A binder for this site has to satisfy two kinds of chemistry at once. The target, a DNA-binding protein from Agathobacter rectalis, presents helices and loops in which greasy valine, leucine and isoleucine side chains lie close to lysines and an arginine. The greasy groups favor burial, while the charges need water or a polar partner. The binder was a nanobody, and every structure and outcome described here was computed rather than measured.

Target sequence: MHICLKRKVKVFIMGIIENNTVLNVMPVGFDNRLSRKALIGICGLSDRQVRKAIEDIVESKQAIIINMHKGYFIPNLENKTDRDYYRLFISQEESRINKLNKKMKSYNKMSEKILSDLNE

Starting nanobody: QVQLVESGGGLVQAGGSLRLSCTASGRTGVIYAVAWFRQAPGKEREFLATVLWSDGRTYYMDSVKGRFTISRDKGKNTVYLQMDSLKPEDTAVYYCTAVDKGDPDNVYWGQGTQVTVSS

Structure prediction before any mutation:
Amino acid sequence: MHICLKRKVKVFIMGIIENNTVLNVMPVGFDNRLSRKALIGICGLSDRQVRKAIEDIVESKQAIIINMHKGYFIPNLENKTDRDYYRLFISQEESRINKLNKKMKSYNKMSEKILSDLNE
Amino acid sequence: QVQLVESGGGLVQAGGSLRLSCTASGRTGVIYAVAWFRQAPGKEREFLATVLWSDGRTYYMDSVKGRFTISRDKGKNTVYLQMDSLKPEDTAVYYCTAVDKGDPDNVYWGQGTQVTVSS
């Protein structure tokens, strides 16, 4: 118990450090966007660690980070082009959610028919 | 489109100092940041420090903070790694890397420079 608690605290502290590193180097504005490969190269983190850090930063509302045209950046909301990219990013994310929901509706409908046919 | 050349490596006694240089050529105006890594025989490549090109902000691994200093000279297109209080465990090939802004395939590496610290 005590050893497990110390390990959980160490992992949590390392996650905070990794998130702060990624946030501190994250560019502002589309024109300064960095690929995930570039972020790995300047943060000294693995691909998974960079992806997790970006998720954590956004989910904890520390910053808005979006990925457009293979690059990550914080949109400069005083810039019209960056606002347009942010709106487009949100629209693309909504479209992906809708496509997944449609796909799940199809699987659920086919599963009901298949299970019904198997019973008789 | 950006070429990086490291220099300044060599043999030094424990407790000594070395200054590594990383000189960029080509389209250096697109550089966003430069970082130093090292790799000792049989070990994974290790991140050391990063400098942001525009304003000179720096970030260090805790293990080298206080002993190593990264800096840049925009006029010479050069990034430095000042290494003080060197230890035998600092023996490695040291690499610089540069990342471009606005280009998704934008990471460049130098060929490396050997640093050997004797006891």

Residues are numbered sequentially along each chain, with no antibody numbering scheme. In the starting model, the nanobody met the site with its three variable loops (CDR1, CDR2 and CDR3) and the framework residues Phe37 and Phe47. All mutations were in the nanobody, and each mutant was built on the best design so far and compared with it.

## Mutant 1: Ala33Tyr

What Ala33Tyr did, basically, was cut predicted binding sharply. In CDR1, the alanine's methyl group had rested against the target's Ile42, and with tyrosine there the nanobody could not be placed reliably. A phenol ring probably needed more room than this close contact allowed.

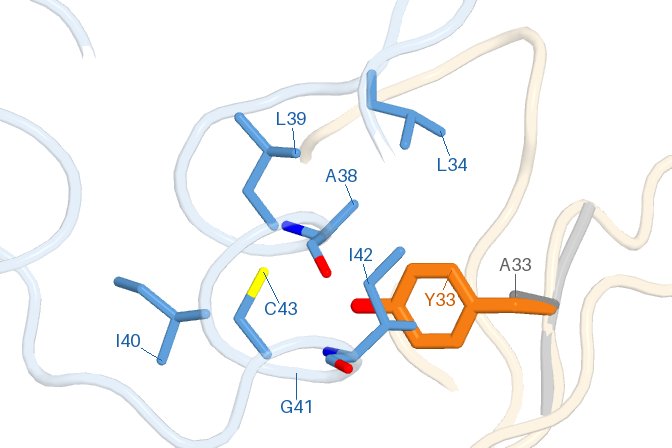
Ala33Tyr overlaid on the earlier pose near target Ala38, Gly41 and Ile42, with the old side chain in gray, the new one in orange and the target's residues in blue. In every panel, a dashed line is a polar contact in that particular model; the text counts only contacts that most of the models share.

## Mutant 2: Ala35Leu

Ala35Leu was strongly unfavorable in the prediction. This CDR1 alanine only grazed the target's Gly41 and Ile42, and the leucine version yielded no trustworthy complex. A light contact need not mean an empty cavity: the larger side chain may have crowded either the target or the nanobody's own residues.

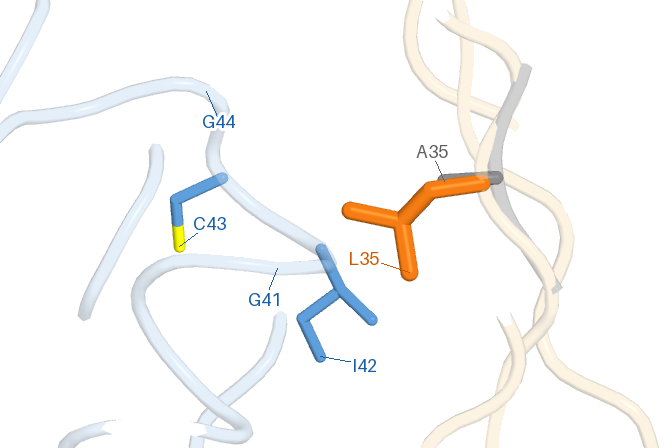
Ala35Leu overlaid on the earlier pose, beside target Gly41, Ile42, Cys43 and Gly44.

## Mutant 3: Val107Phe

Predicted binding by the Val107Phe mutant trailed far behind the starting design. The CDR3 valine had lain against Lys37 and Ala38 on a target helix, whereas phenylalanine left the docking uncertain. Both are hydrophobic, so size and shape were the likely trouble.

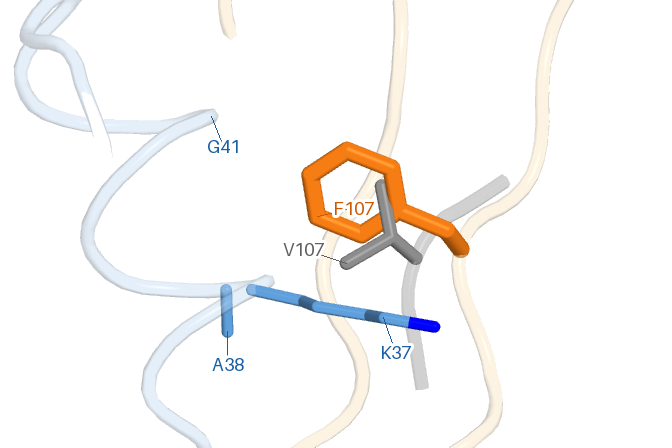
Val107Phe with target Lys37, Ala38 and Gly41.

## Mutant 4: Tyr32Arg

Tyr32Arg reduced predicted binding. In CDR1, Tyr32 had hydrogen-bonded to the backbone of the target's Val25 while nestling against Pro27, Leu34 and Ile42. With arginine the nanobody took a different pose, and the new side chain touched the target's Met14 instead. A flexible, charged group was presumably a poor substitute for a ring among those nonpolar neighbors.

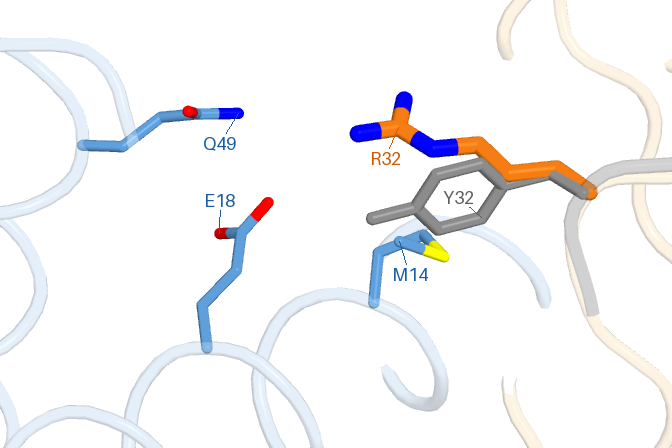
Tyr32Arg with the old binder laid onto the new pose, near target Met14, Glu18 and Gln49.

## Mutant 5: Tyr32His

For Tyr32His, the computed effect was unfavorable, and no dependable pose emerged. Histidine keeps a ring and can form hydrogen bonds, but it is shorter and more polar than tyrosine. It may have been unable to reach the target's Val25 backbone while also covering Pro27, Leu34 and Ile42.

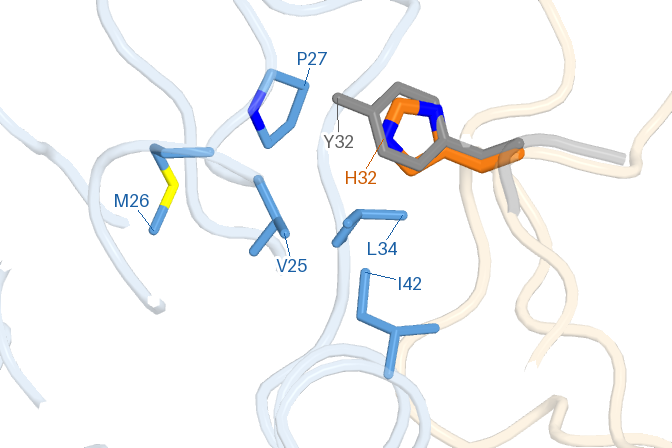
Tyr32His on the earlier pose, among target Val25, Pro27, Leu34 and Ile42.

## Mutant 6: Tyr32Val and Val99Trp

The mutant carrying Tyr32Val and Val99Trp fell well short of the starting design in predicted binding. Valine at 32 removed the ring and its hydrogen-bonding hydroxyl, while tryptophan added bulk in CDR3, where Val99 had fitted against the target's Ala38 and Ile42. No convincing complex formed, and either mutation could have been responsible.

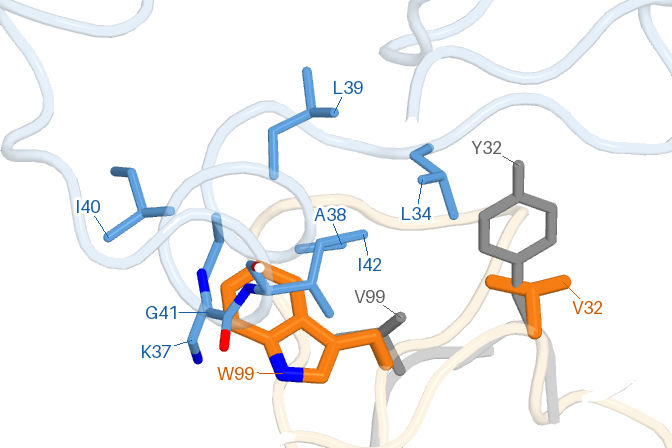
Tyr32Val and Val99Trp on the earlier pose, near target Leu34, Ala38 and Ile42.

## Mutant 7: Tyr32His and Gly102Asp

Together, Tyr32His and Gly102Asp lowered predicted binding steeply. Gly102, in CDR3, had made a backbone-to-backbone hydrogen bond with the target's Arg33. Aspartate might seem a natural partner for an arginine, but the mutant had no reliable pose. The loss was larger than with Tyr32His alone, which suggests that replacing the glycine carried its own cost.

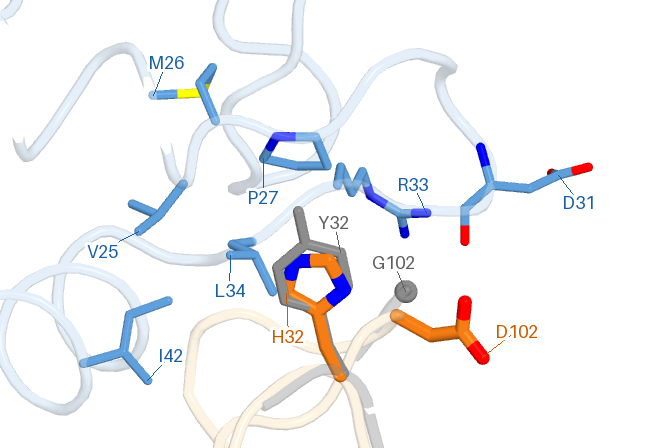
Tyr32His and Gly102Asp on the earlier pose, with target Val25, Pro27, Asp31 and Arg33.

## Mutant 8: Gly102His

On its own, Gly102His was predicted to be highly unfavorable, and the nanobody's placement became uncertain. Glycine lets a backbone approach closely and adopt angles that other residues resist. The hydrogen bond to the target's Arg33 may have depended on that freedom.

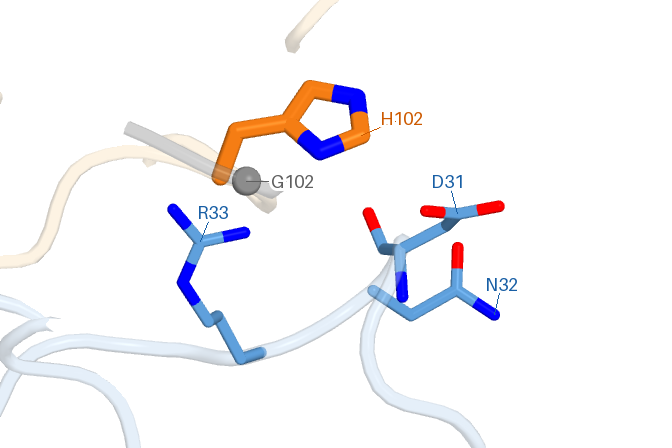
Gly102His on the earlier pose, next to target Asp31, Asn32 and Arg33.

## Mutant 9: Tyr32Leu and Ala35Ile

Modelled binding with Tyr32Leu and Ala35Ile lagged far behind the starting design, still the best so far. Leucine offered grease but no side-chain hydrogen bond to the target's Val25, and isoleucine enlarged a residue that had just brushed its Gly41 and Ile42. With no credible pose and two changes at once, the blame could not be divided.

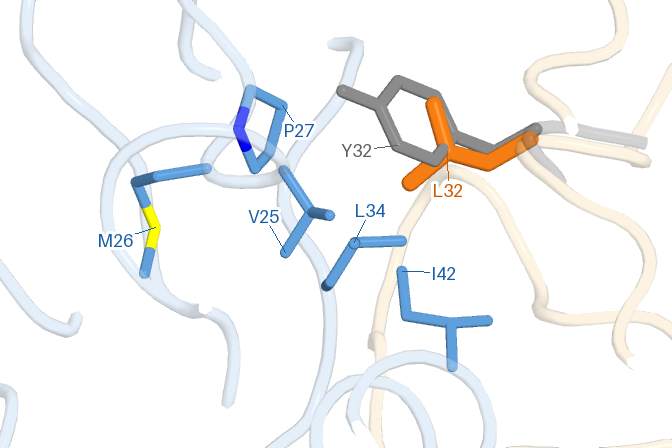
Tyr32Leu on the earlier pose, with target Val25, Pro27, Leu34 and Ile42.

## Mutant 10: Tyr59Leu

What Tyr59Leu did was boost predicted binding. The CDR2 tyrosine had leaned on the target's Asn24 and Val25, while leucine settled against Thr21 and Cys43. The nanobody's Arg57 also gained a hydrogen bond to the backbone of the target's Asn24. The compact aliphatic side chain may have fitted this patch better while making room for the arginine. This became the best design so far, and Leu59 was carried forward.

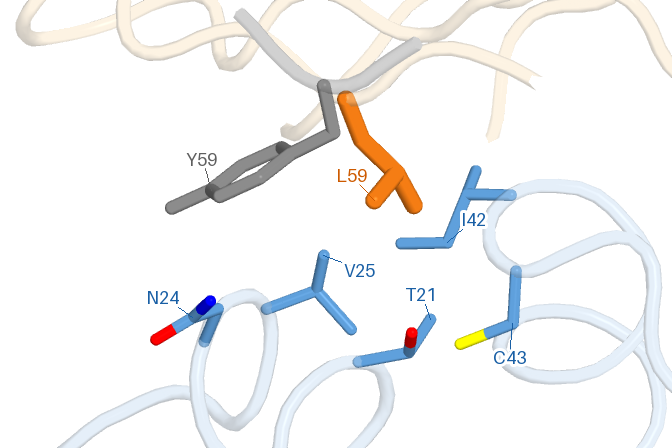
Tyr59Leu with target Thr21, Asn24, Val25 and Cys43.

## Mutant 11: Leu52Phe and Asp105Pro

The pairing of Leu52Phe with Asp105Pro was very unfavorable in the model. Leu52, in CDR2, had sat against the target's Val25, and Asp105, in CDR3, had only skimmed its Ser35 and Lys37. The mutant could not be docked with any certainty. The ring may have been too bulky, or proline may have distorted the loop.

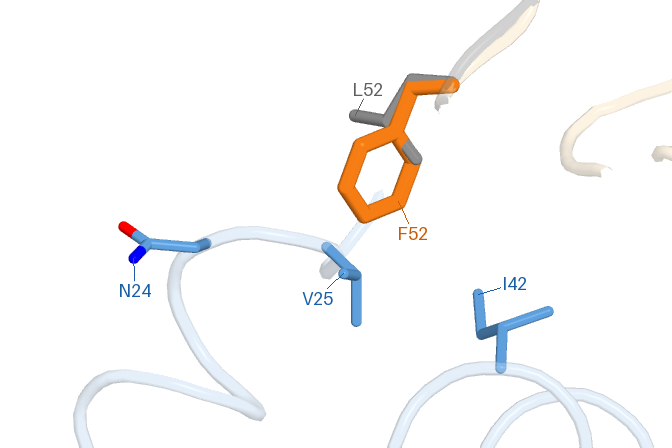
Leu52Phe on the earlier pose, near target Asn24, Val25 and Ile42.

## Mutant 12: Gly102Thr

Predicted binding by the Gly102Thr mutant was far weaker than that of the best design so far. Where glycine had bonded to the backbone of the target's Arg33, threonine gave no settled arrangement. It is smaller than histidine and lacks aspartate's charge, so the shared problem was plausibly having a side chain here at all.

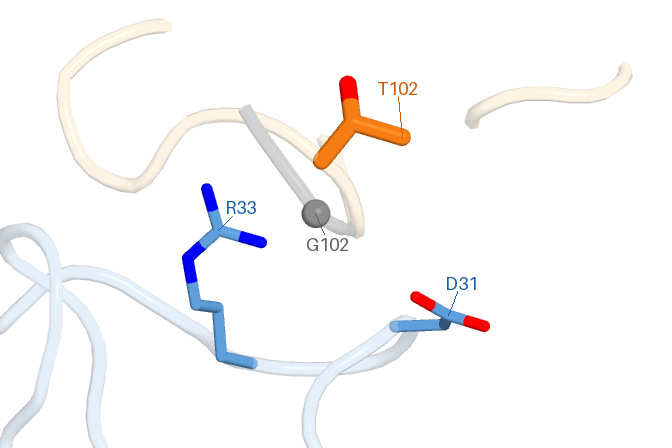
Gly102Thr on the earlier pose, beside target Asp31 and Arg33.

## Mutant 13: Leu59Met and Asp105Leu

Leu59Met and Asp105Leu together caused a large drop in predicted binding. Methionine replaced the leucine touching the target's Thr21 and Cys43, and leucine replaced the aspartate at the fringe of its Ser35 and Lys37. No reliable complex came out, and the earlier contacts did not reveal why.

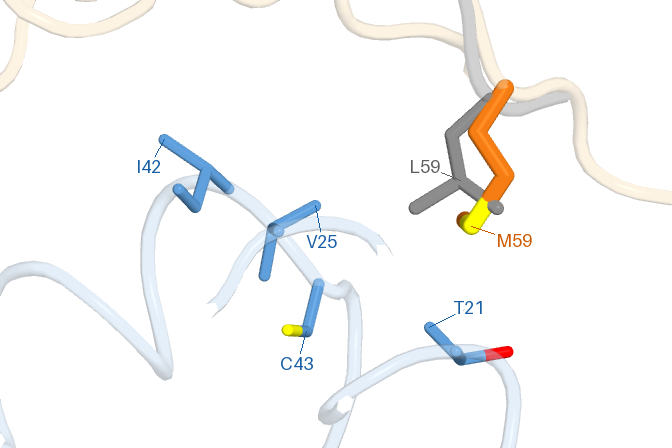
Leu59Met on the earlier pose, with target Thr21, Val25, Ile42 and Cys43.

## Mutant 14: Tyr32Met

Tyr32Met came out as strongly unfavorable for predicted binding, with the pose left in doubt. Methionine could in principle mold itself to the target's Pro27, Leu34 and Ile42, but it has neither a flat ring nor a hydroxyl to offer the Val25 backbone. Hydrophobicity alone was apparently not enough.

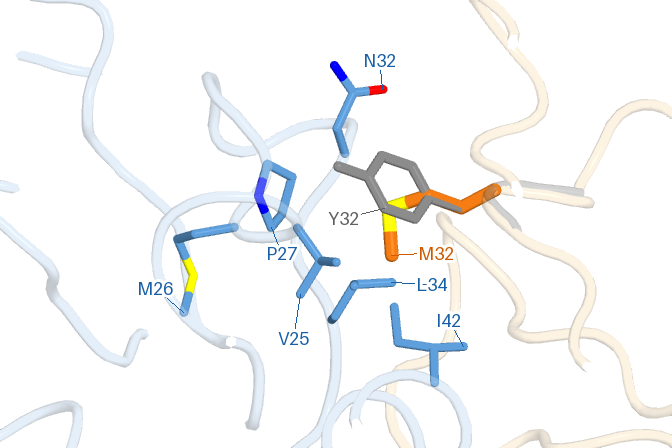
Tyr32Met on the earlier pose, among target Val25, Pro27, Leu34 and Ile42.

## Mutant 15: Leu52Ile and Asp105Met

Predicted binding with Leu52Ile and Asp105Met surpassed that of the best design so far. Isoleucine kept leucine's contact with the target's Val25. Methionine turned aspartate's glancing contact into packing against the target's Arg33, Ser35 and Lys70, and the nanobody's Asp103 gained a salt bridge with Arg33.

Arginine and lysine have hydrocarbon stems beneath their charges, which a long, flexible, nonpolar side chain can lie along. That is a plausible source of the gain, although neither mutation was tested alone. Both were carried forward with Leu59.

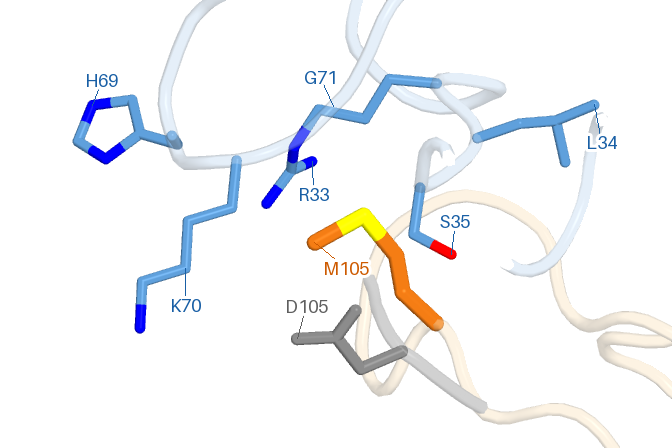
Asp105Met with the old binder laid onto the new pose, near target Arg33, Ser35, Lys70 and Gly71.

## Mutant 16: Tyr32Gln

What Tyr32Gln did was weaken predicted binding greatly, leaving no well-defined pose. Glutamine's amide can hydrogen-bond to a backbone such as that of the target's Val25, but it probably made a poor cover for the nonpolar Pro27, Leu34 and Ile42.

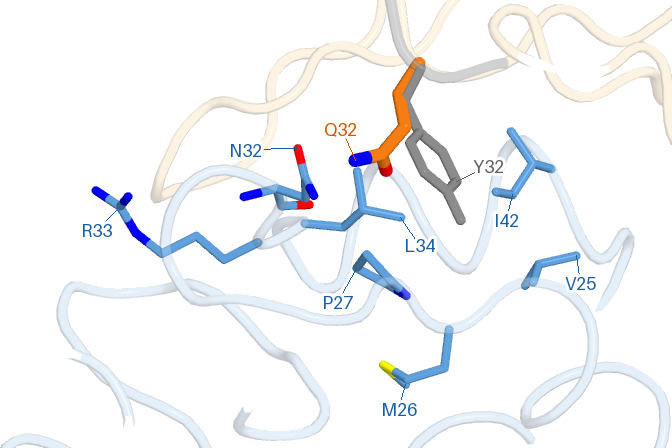
Tyr32Gln on the earlier pose, with target Val25, Pro27, Leu34 and Ile42.

## Mutant 17: Asp100Ser

Asp100Ser was favorable in the prediction. This CDR3 residue hardly met the target: aspartate grazed Arg33 and Leu34, and serine only Leu34. The changes appeared elsewhere in the loop. The nanobody's Lys101 gained a hydrogen bond to the target's Asn32 and Met105 reached its Gly71, while the salt bridge from Asp103 to the target's Arg33 was lost.

A small, neutral residue may have let CDR3 settle differently, though the direct contacts did not explain the gain. Ser100 was kept in the new best design so far.

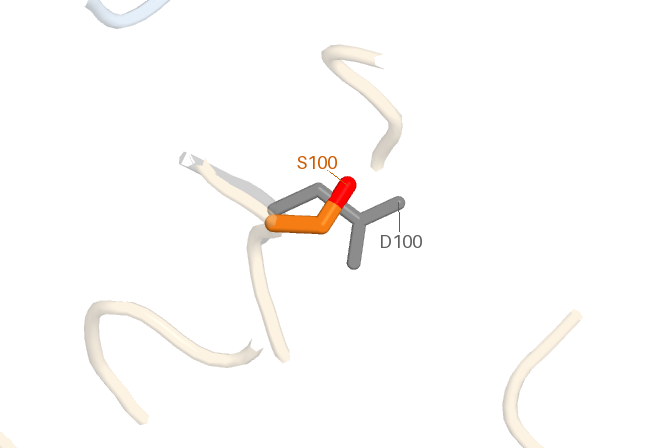
Asp100Ser, with no target residue close enough to be drawn.

## Mutant 18: Tyr32Asn

The Tyr32Asn mutant trailed the best design so far by a wide margin in predicted binding, and it could not be placed dependably. Asparagine is short and polar, so it likely supplied neither tyrosine's reach to the target's Val25 nor its broad face against Pro27, Leu34 and Ile42.

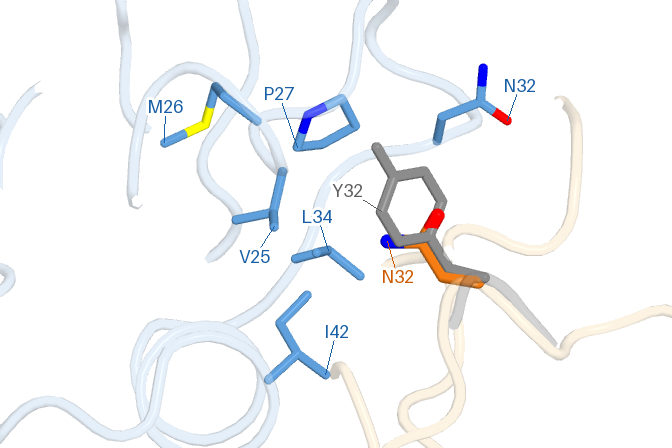
Tyr32Asn on the earlier pose, near target Val25, Pro27, Leu34 and Ile42.

## What this target wants

The best design overall was mutant 17, carrying Leu52Ile, Tyr59Leu, Asp100Ser and Asp105Met. Its predicted binding was far better than that of the starting nanobody, and its interface was modelled with confidence.

Final nanobody: QVQLVESGGGLVQAGGSLRLSCTASGRTGVIYAVAWFRQAPGKEREFLATVIWSDGRTLYMDSVKGRFTISRDKGKNTVYLQMDSLKPEDTAVYYCTAVSKGDPMNVYWGQGTQVTVSS

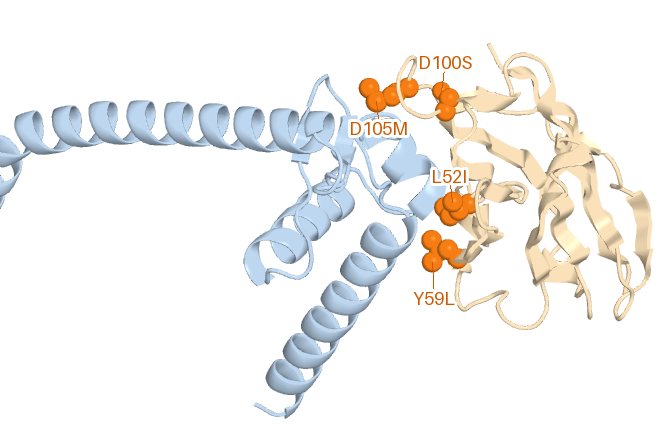
The whole final complex, with the target in pale blue, the nanobody in pale orange and the side chains that differ from the start as orange spheres.

The predictions favored a close hydrophobic fit around the target's Ile42, which the nanobody surrounded with Tyr32, Ala33, Phe47, Thr50 and Val99. Position 32 wanted tyrosine, apparently because it combined a broad ring with a hydrogen bond to the target's Val25 backbone. Every design that replaced it did worse, although phenylalanine and tryptophan were not tried. Nearby, the models preferred small residues: alanine at binder positions 33 and 35, and valine at 107.

Along the rest of the site, they favored aliphatic side chains, with the nanobody's Leu59 against the target's Thr21 and Cys43. Ile52 against Val25, and Met105 along Arg33 and Lys70, were favored as a pair. The target's backbone accepted much of the hydrogen bonding, from the nanobody's Tyr32, Thr50, Arg57 and Gly102. Position 102 did best as glycine, and 100 did better as serine than as aspartate.

The predictions argued against replacing Tyr32 or Gly102 and against forcing bulky side chains into close contacts. They also gave little reason to add acids simply because the site has positive charges: the best design had shed two aspartates and kept no salt bridge to the target's Arg33.